The target is a bacterial papain-type cysteine protease, possibly a single domain of the full protein. The site is a patch of strands and surrounding loops with a helix at one edge, and the binder is a nanobody.

Target sequence: MAQHLNQMKGCLASGYPFIIGFAVYESFESKKVAETGHAPMPAHAEKMLGGHCVLVVGYDDAHQRFILRNSWGVAWGMEGYFTLPYGYLMDPNLSSDFWTIRLVAA

Starting nanobody: QVQLVESGGGLVQPGGRLRLSCAASGFTERILLMQWYRQSPGTERELVAAIITTTGATDYGDSVKGRFTISRDNAKTTVYLEMNSLKPEDTATYYCSARDIYKRYWGRGTQVTVSS

This is the structural model for those sequences.
Amino acid sequence: MAQHLNQMKGCLASGYPFIIGFAVYESFESKKVAETGHAPMPAHAEKMLGGHCVLVVGYDDAHQRFILRNSWGVAWGMEGYFTLPYGYLMDPNLSSDFWTIRLVAA
Amino acid sequence: QVQLVESGGGLVQPGGRLRLSCAASGFTERILLMQWYRQSPGTERELVAAIITTTGATDYGDSVKGRFTISRDNAKTTVYLEMNSLKPEDTATYYCSARDIYKRYWGRGTQVTVSS
């Protein structure tokens, strides 16, 4: 657990964003998340709505959240970005399909 | 008190370059994201560039990609916009924006005019 978290943060700190797929629950599509960009861990009674692929671009240790770039426009969330708790990306039931993105060198 | 102070704007000929600076101070929460926006009279504010302060990850508006570069100093309190190959359509007021986890703050803007 802690080893995977440190590996994810180390990858980001070295300049390598990565793609994830994550399980979208009802709270993610709430008005509060659309306004603030801060998604919670899903509650036990929430229904899963589907999967979504996004780019992980940063983290905030003070709040223990990853920063992700969404594709739903700059008016959605945190100026087009959003946050997930560290636990979201460490739970294989909530996230998967991790891929690094590498830019073609000029 | 939270402050964002832009500088470096001015008048430049087409093909020229400018470097804008934005100094952030007075934040009690960590700044997560710093951005440059621009606005011409009669238009909506347009995202120019963004940088994630913890990682340095960047993003750019399509109209400036390849010509503008956003960067930050080592202390992560100042963000820059290097503007190359300037065109008349880049004429606008350029605004710095910084966001902590709760809210976004704006600077007062700096004018960039690209004109022969």
């Amino acid at each position: 657990m802690a080893q995977h978290l440190n590996q994810m943060k180390g990858c980001l700190a070295s300049g390598y964003p990565f793609i994830i797929g994550f399980a979208v629950y009802e709270s993610f599509e709430s008005k509060k998340v659309a306004e603030t960009g801060h998604a919670p861990m899903p509650a036990h009674a929430e229904k899963m709505l589907g999967g979504h692929c996004v780019l992980v671009v940063g983290y905030d240790d003070a709040h223990q959240r990853f920063i992700l770039r969404n594709s739903w426009g700059v008016a959605w969330g945190m100026e087009g970005y959003f946050t997930l708790p560290y636990g979201y990306l460490m739970d294989p039931n909530l996230s998967s399909d991790f891929w690094t993105i590498r830019l073609v060198a000029a | 008190q939270v402050q964002l102070v832009e500088s470096g704007g001015g008048l430049v000929q087409p093909g020229g370059r400018l470097r804008l600076s934005c100094a952030a101070s007075g934040f009690t929460e960590r700044i997560l994201l710093m951005q440059w926006y621009r606005q011409s009279p009669g238009t909506e504010r347009e995202l120019v560039a963004a940088i994630i302060t913890t990682t340095g990850a960047t993003d750019y508006g399509d109209s400036v990609k390849g010509r503008f570069t956003i960067s930050r100093d080592n202390a992560k309190t100042t963000v820059y916009l290097e503007m190359n190959s300037l065109k008349p359509e880049d004429t606008a007021t350029y605004y710095c924006s910084a966001r902590d986890i709760y809210k976004r703050y704006w600077g007062r803007g700096t004018q960039v005019t690209v004109s022969s």

All structures and binding effects here are computed predictions, not measurements. Numbering runs sequentially along each chain rather than by an antibody scheme, and mutations are always in the binder.

Initially, the binder's CDR1 rests on target I67 and Y81, CDR2 lies against the target's V57–Y59 strand, and CDR3 reaches target H38, H63 and E79. This is our first working design.

## Mutant 1

We change L to F at position 33 and R to K at position 104, and computed binding goes down. The phenylalanine keeps leucine's contact with target Y81 and adds M78, while the lysine preserves the salt bridge to target E79. Binder R99 loses its packing against that glutamate, but the contacts offer no clear explanation. Neither mutation is kept.

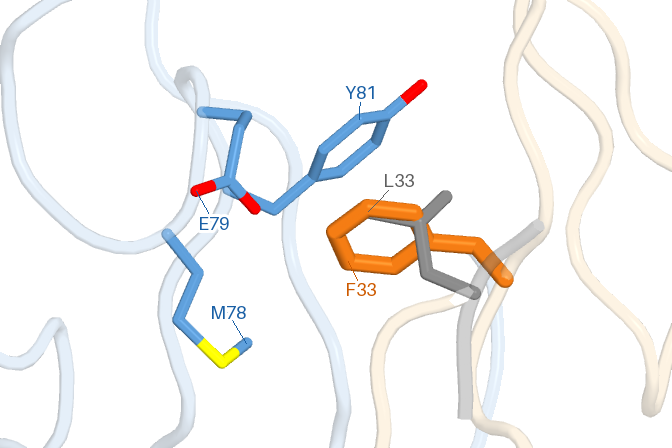
L to F at position 33 near target M78, E79 and Y81, with the old side chain gray, the new one orange and target residues blue. Dashes in these pictures mark polar contacts in a single prediction; some don't hold up in repeat predictions, and the text doesn't count them.

## Mutant 2

With L to N at position 32, A to M at 57, R to W at 99 and I to Y at 101, the modelled interaction gets much weaker. Contacts actually grow: the methionine reaches the target's G15–P17 loop, and the asparagine and tyrosine hydrogen-bond to target D60 and R65, respectively. Tryptophan, however, cannot keep arginine's salt bridge to target E79. That loss, with a less hydrophobic position 32, may outweigh the gains. The working design stands.

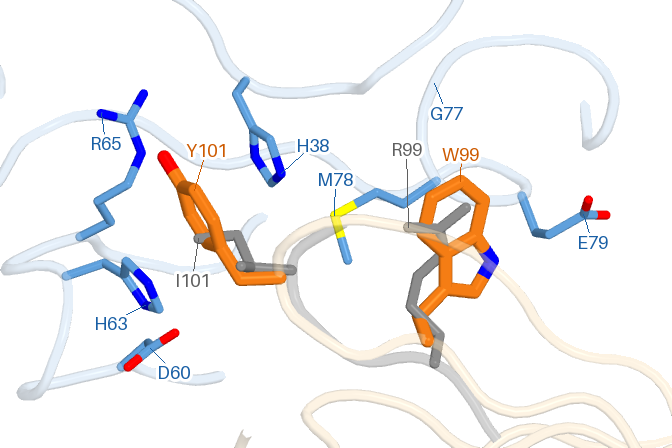
I to Y at position 101 and R to W at 99, near target H38, R65 and E79.

## Mutant 3

Changing Q to K at position 35, R to H at 99, I to Q at 101 and R to N at 104 sends computed binding sharply down. No reliable pose emerges, so we can reason only from the old contacts. Both arginines paired with target E79, and the new lysine presumably cannot stand in for them. The set is dropped.

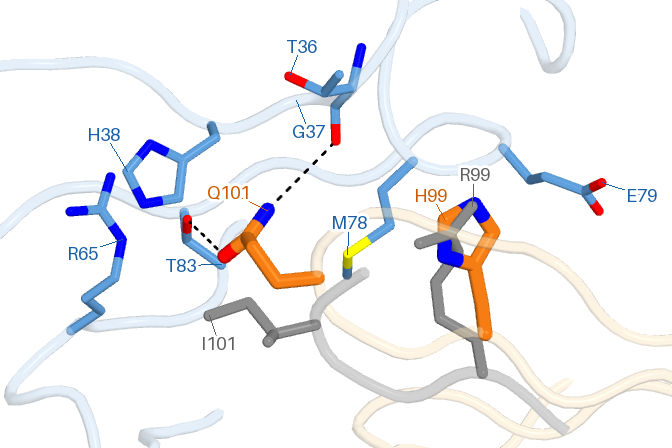
I to Q at position 101 and R to H at 99, near target H38, M78 and E79.

## Mutant 4

This mutant carries I to V at position 52, T to Y at 54 and 58, and R to Y at 99. The modelled interaction gets far weaker, and the mutant, whose placement is uncertain, is discarded. Binder I52 sat on target V57, I67 and Y81, a hydrophobic patch that valine may fill less well. Bulk at 54 and lost charge at 99 are also suspects.

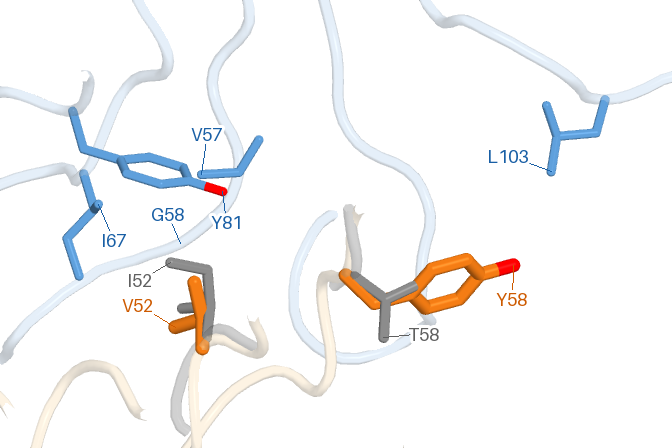
I to V at position 52 and T to Y at 58, laid onto the working design's pose near target V57, I67 and Y81.

## Mutant 5

After T to M at position 55 and I to P at 101, computed binding goes down steeply, with no dependable pose. The threonine hydrogen-bonded to the backbone of target V57, and the isoleucine's backbone to target H38. Methionine has no hydroxyl, and proline constrains the backbone and lacks an amide hydrogen, so either bond could suffer. We keep neither.

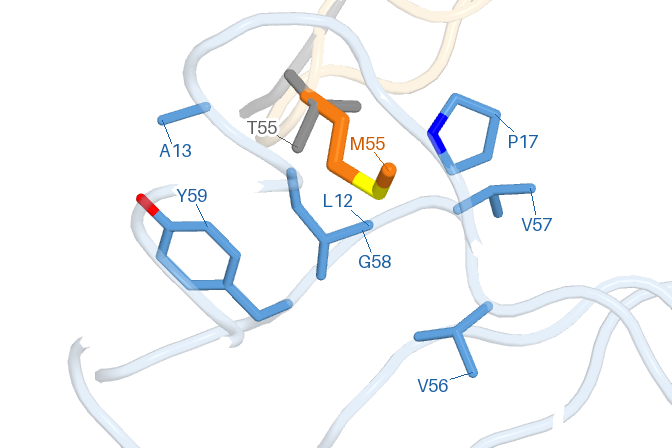
T to M at position 55, laid onto the working design's pose near target L12, V57 and Y59.

## Mutant 6

On its own, L to N at position 32 makes the modelled interaction weaker. Asparagine still touches target D60 and I67, and other binder residues shift their packing. A polar amide is probably a poorer partner than leucine for the hydrocarbon side chain of target I67. Leucine stays.

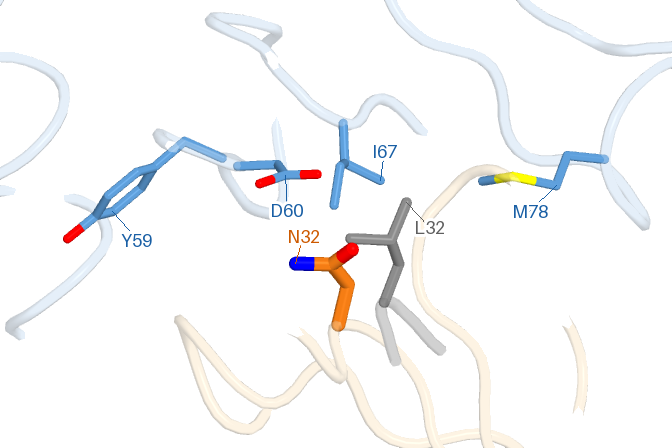
L to N at position 32, near target D60, I67 and M78.

## Mutant 7

Pairing L to M at position 33 with R to Y at 99 takes computed binding far down. The complex cannot be modelled with confidence. Tyrosine has no positive charge for target E79, a plausible cause, though replacing the leucine against target Y81 may contribute. The working design is unchanged.

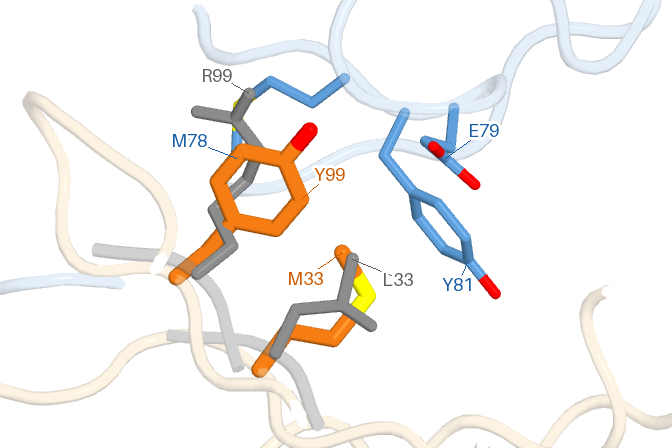
R to Y at position 99 and L to M at 33, near target M78, E79 and Y81.

## Mutant 8

On its own, T to S at position 55 makes the modelled interaction stronger. Serine keeps the hydrogen bond to the backbone of target V57 and the contact with L12, but gives up packing on target G58 and Y59. Binder T54 now settles against that tyrosine. Removing a methyl while retaining the hydroxyl may let the loop sit more comfortably on the strand. This becomes the working design.

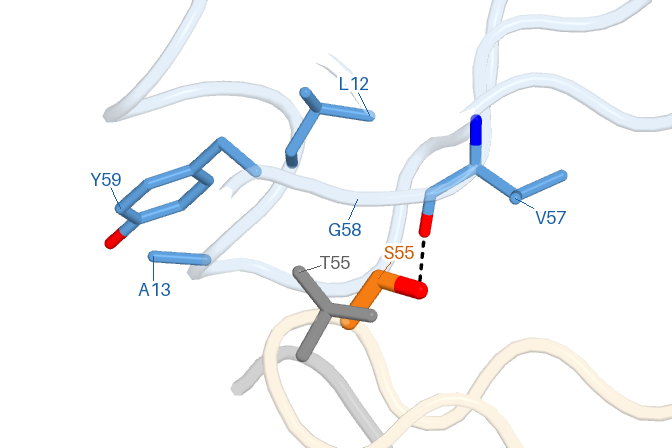
T to S at position 55, near target L12, V57, G58 and Y59.

## Mutant 9

We change R to N at position 30, I to H at 52, T to I at 54 and R to A at 99, and computed binding goes down heavily. There is no trustworthy pose to inspect. Hydrophobic packing on target V57 and Y81, the hydrogen bond to Y59 and the salt bridge to E79 are all put at risk together. Nothing carries forward.

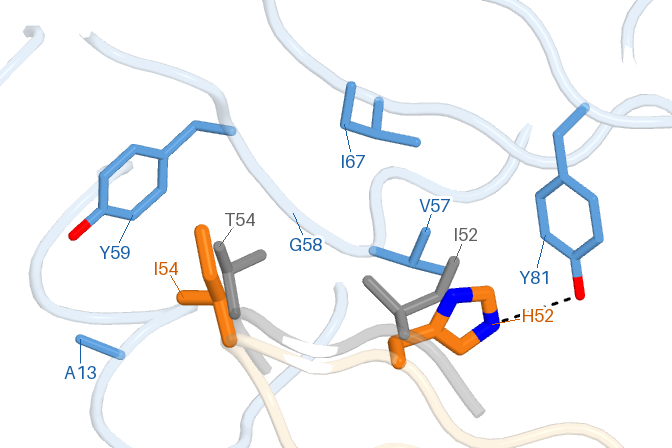
T to I at position 54 and I to H at 52, near target V57, Y59 and Y81.

## Mutant 10

With Q to N at position 35 and T to L at 54, the modelled interaction gets much weaker and the pose is unresolved. The glutamine only grazed target E79, whereas the threonine hydrogen-bonded to the backbone of target Y59. Losing that hydroxyl seems the likelier cause. Both mutations are dropped.

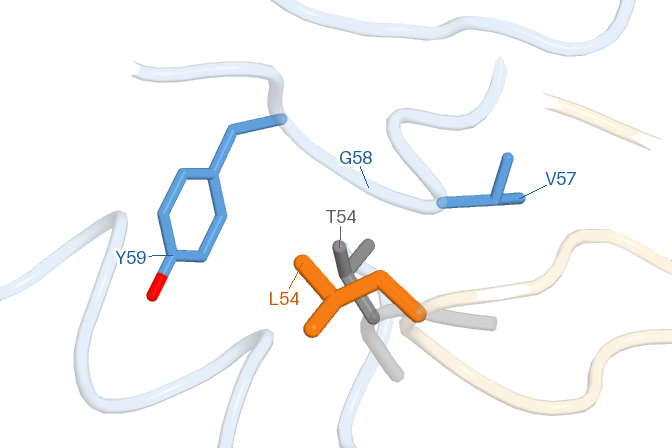
T to L at position 54, near target V57, G58 and Y59.

## Mutant 11

This mutant combines E to N at position 29, L to H at 33, T to D at 58 and D to Q at 59. Computed binding goes far down, without a reliable structure, and we set it aside. Binder D59 formed a salt bridge with target R69, which moving the acid one position along may not restore. Histidine may also suit target Y81 less well than leucine.

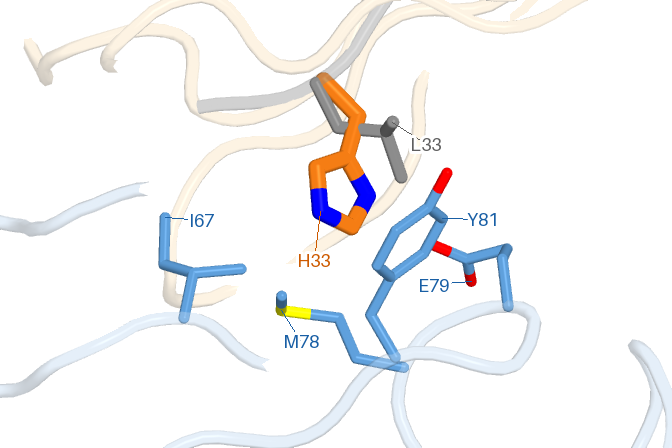
L to H at position 33, laid onto the working design's pose near target M78, E79 and Y81.

## Mutant 12

Changing E to H at position 29, L to Y at 33, A to I at 57 and I to L at 101 leaves computed binding about level. The tyrosine adds hydrogen bonds to target E79 and the M78 backbone, the new isoleucine reaches target G15 and P17, and binder L101 keeps its predecessor's contacts. Meanwhile, binder R99 loses packing on target E79, and position 29 its faint touch on target H63. Gains and losses may cancel, and the working design stands.

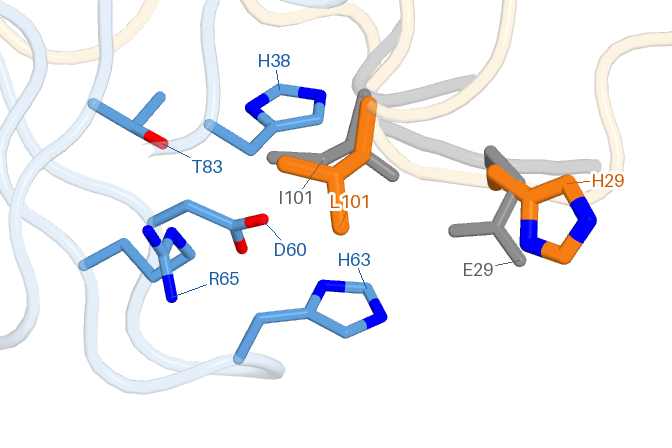
I to L at position 101 and E to H at 29, near target H38, D60 and H63.

## Mutant 13

After R to T at position 30 and A to I at 57, computed binding goes up. Position 30 only brushes the target either way. Where alanine touched just target V57, isoleucine also covers G15 and P17, and binder I52 regains contact with target I67. The extra hydrophobic packing is an attractive explanation, though neither mutation is tested alone. Both join the working design.

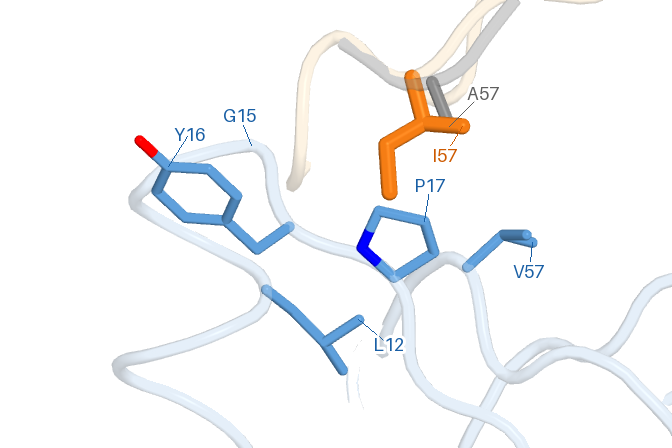
A to I at position 57, near target G15, P17 and V57.

## Mutant 14

With E to S at position 29, S to V at 55, I to L at 101 and R to Y at 104, the modelled interaction gets far weaker. Valine loses the hydrogen bond to target V57, and tyrosine the salt bridge to target E79. The pose shifts: binder T30 takes over from L32 against target D60 and I67, and binder L33 leaves target Y81. The lost polar contacts may have held the nanobody in register. We discard the set.

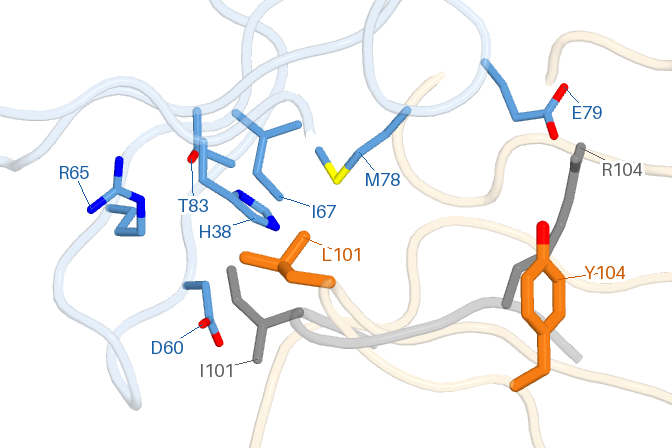
I to L at position 101 and R to Y at 104, near target H38, I67 and E79.

## Mutant 15

We change E to G at position 29, I to L at 52, R to T at 99 and Y to V at 102, and computed binding goes down sharply. No convincing pose results. Binder E29 and Y102 were marginal contacts, so suspicion falls on the lost charge beside target E79 and the altered shape against target V57, I67 and Y81. None is retained.

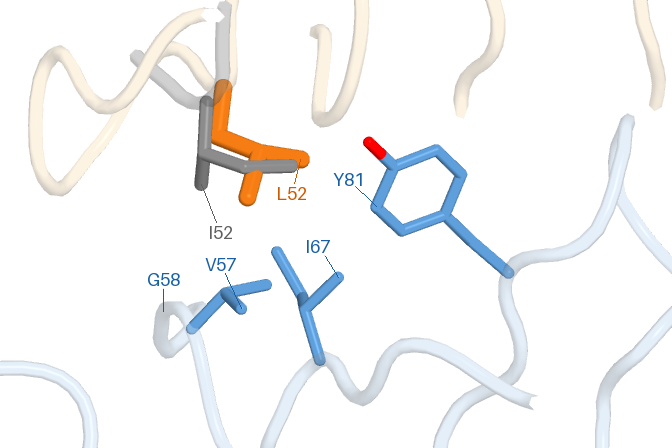
I to L at position 52, near target V57, I67 and Y81.

## Mutant 16

This mutant carries L to F at position 33, T to S at 54, D to E at 100 and I to L at 101. The modelled interaction gets stronger, and all four are kept. Phenylalanine adds target M78 to its contact with Y81, serine preserves the hydrogen bond to target Y59, and leucine holds target H38 and H63 while adding R65. Binder Y102 gains target H38, binder I52 loses target I67, and position 100 makes no stable contact before or after. Broader packing may explain the gain, but binder F33 and L101 also occur in rejected mutants, so no single mutation earns the credit.

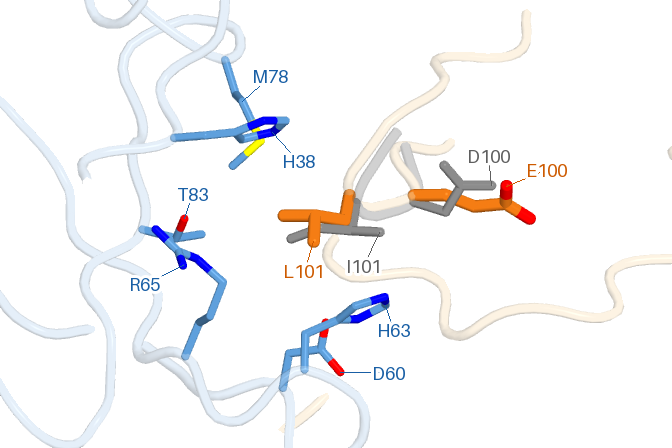
I to L at position 101 and D to E at 100, near target H38, H63 and R65.

## What the predictions favor

Mutant 16 is the best design overall, with far stronger predicted binding than the start. It differs by binder T30, F33, S54, S55, I57, E100 and L101.

Final nanobody: QVQLVESGGGLVQPGGRLRLSCAASGFTETILFMQWYRQSPGTERELVAAIITSSGITDYGDSVKGRFTISRDNAKTTVYLEMNSLKPEDTATYYCSARELYKRYWGRGTQVTVSS

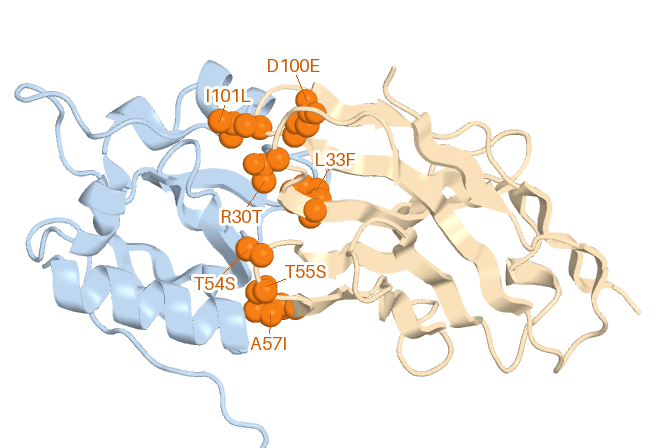
The whole final complex, with the target pale blue, the binder pale orange and side chains that differ from the start as orange spheres.

Against the target's V57–Y59 backbone, the predictions favor small hydroxyl side chains at binder positions 54 and 55, with serine at 55 the only isolated improvement. Around these they favor hydrophobic binder residues: L32 on target I67, F33 on target M78 and Y81, I52 on target V57 and Y81, and I57 on target G15 and P17. Binder position 101 suits leucine or isoleucine, its backbone hydrogen-bonded to target H38.

The favored designs also match the target's charges, with binder R99 and R104 facing target E79 and binder D59 facing target R69. Every mutant lacking R99 has much weaker computed binding, although each carries other mutations too.

The predictions argue against asparagine at binder position 32 and, less directly, against bulky or purely hydrophobic residues at 54 and 55, replacing I52, or giving up a salt bridge for extra packing.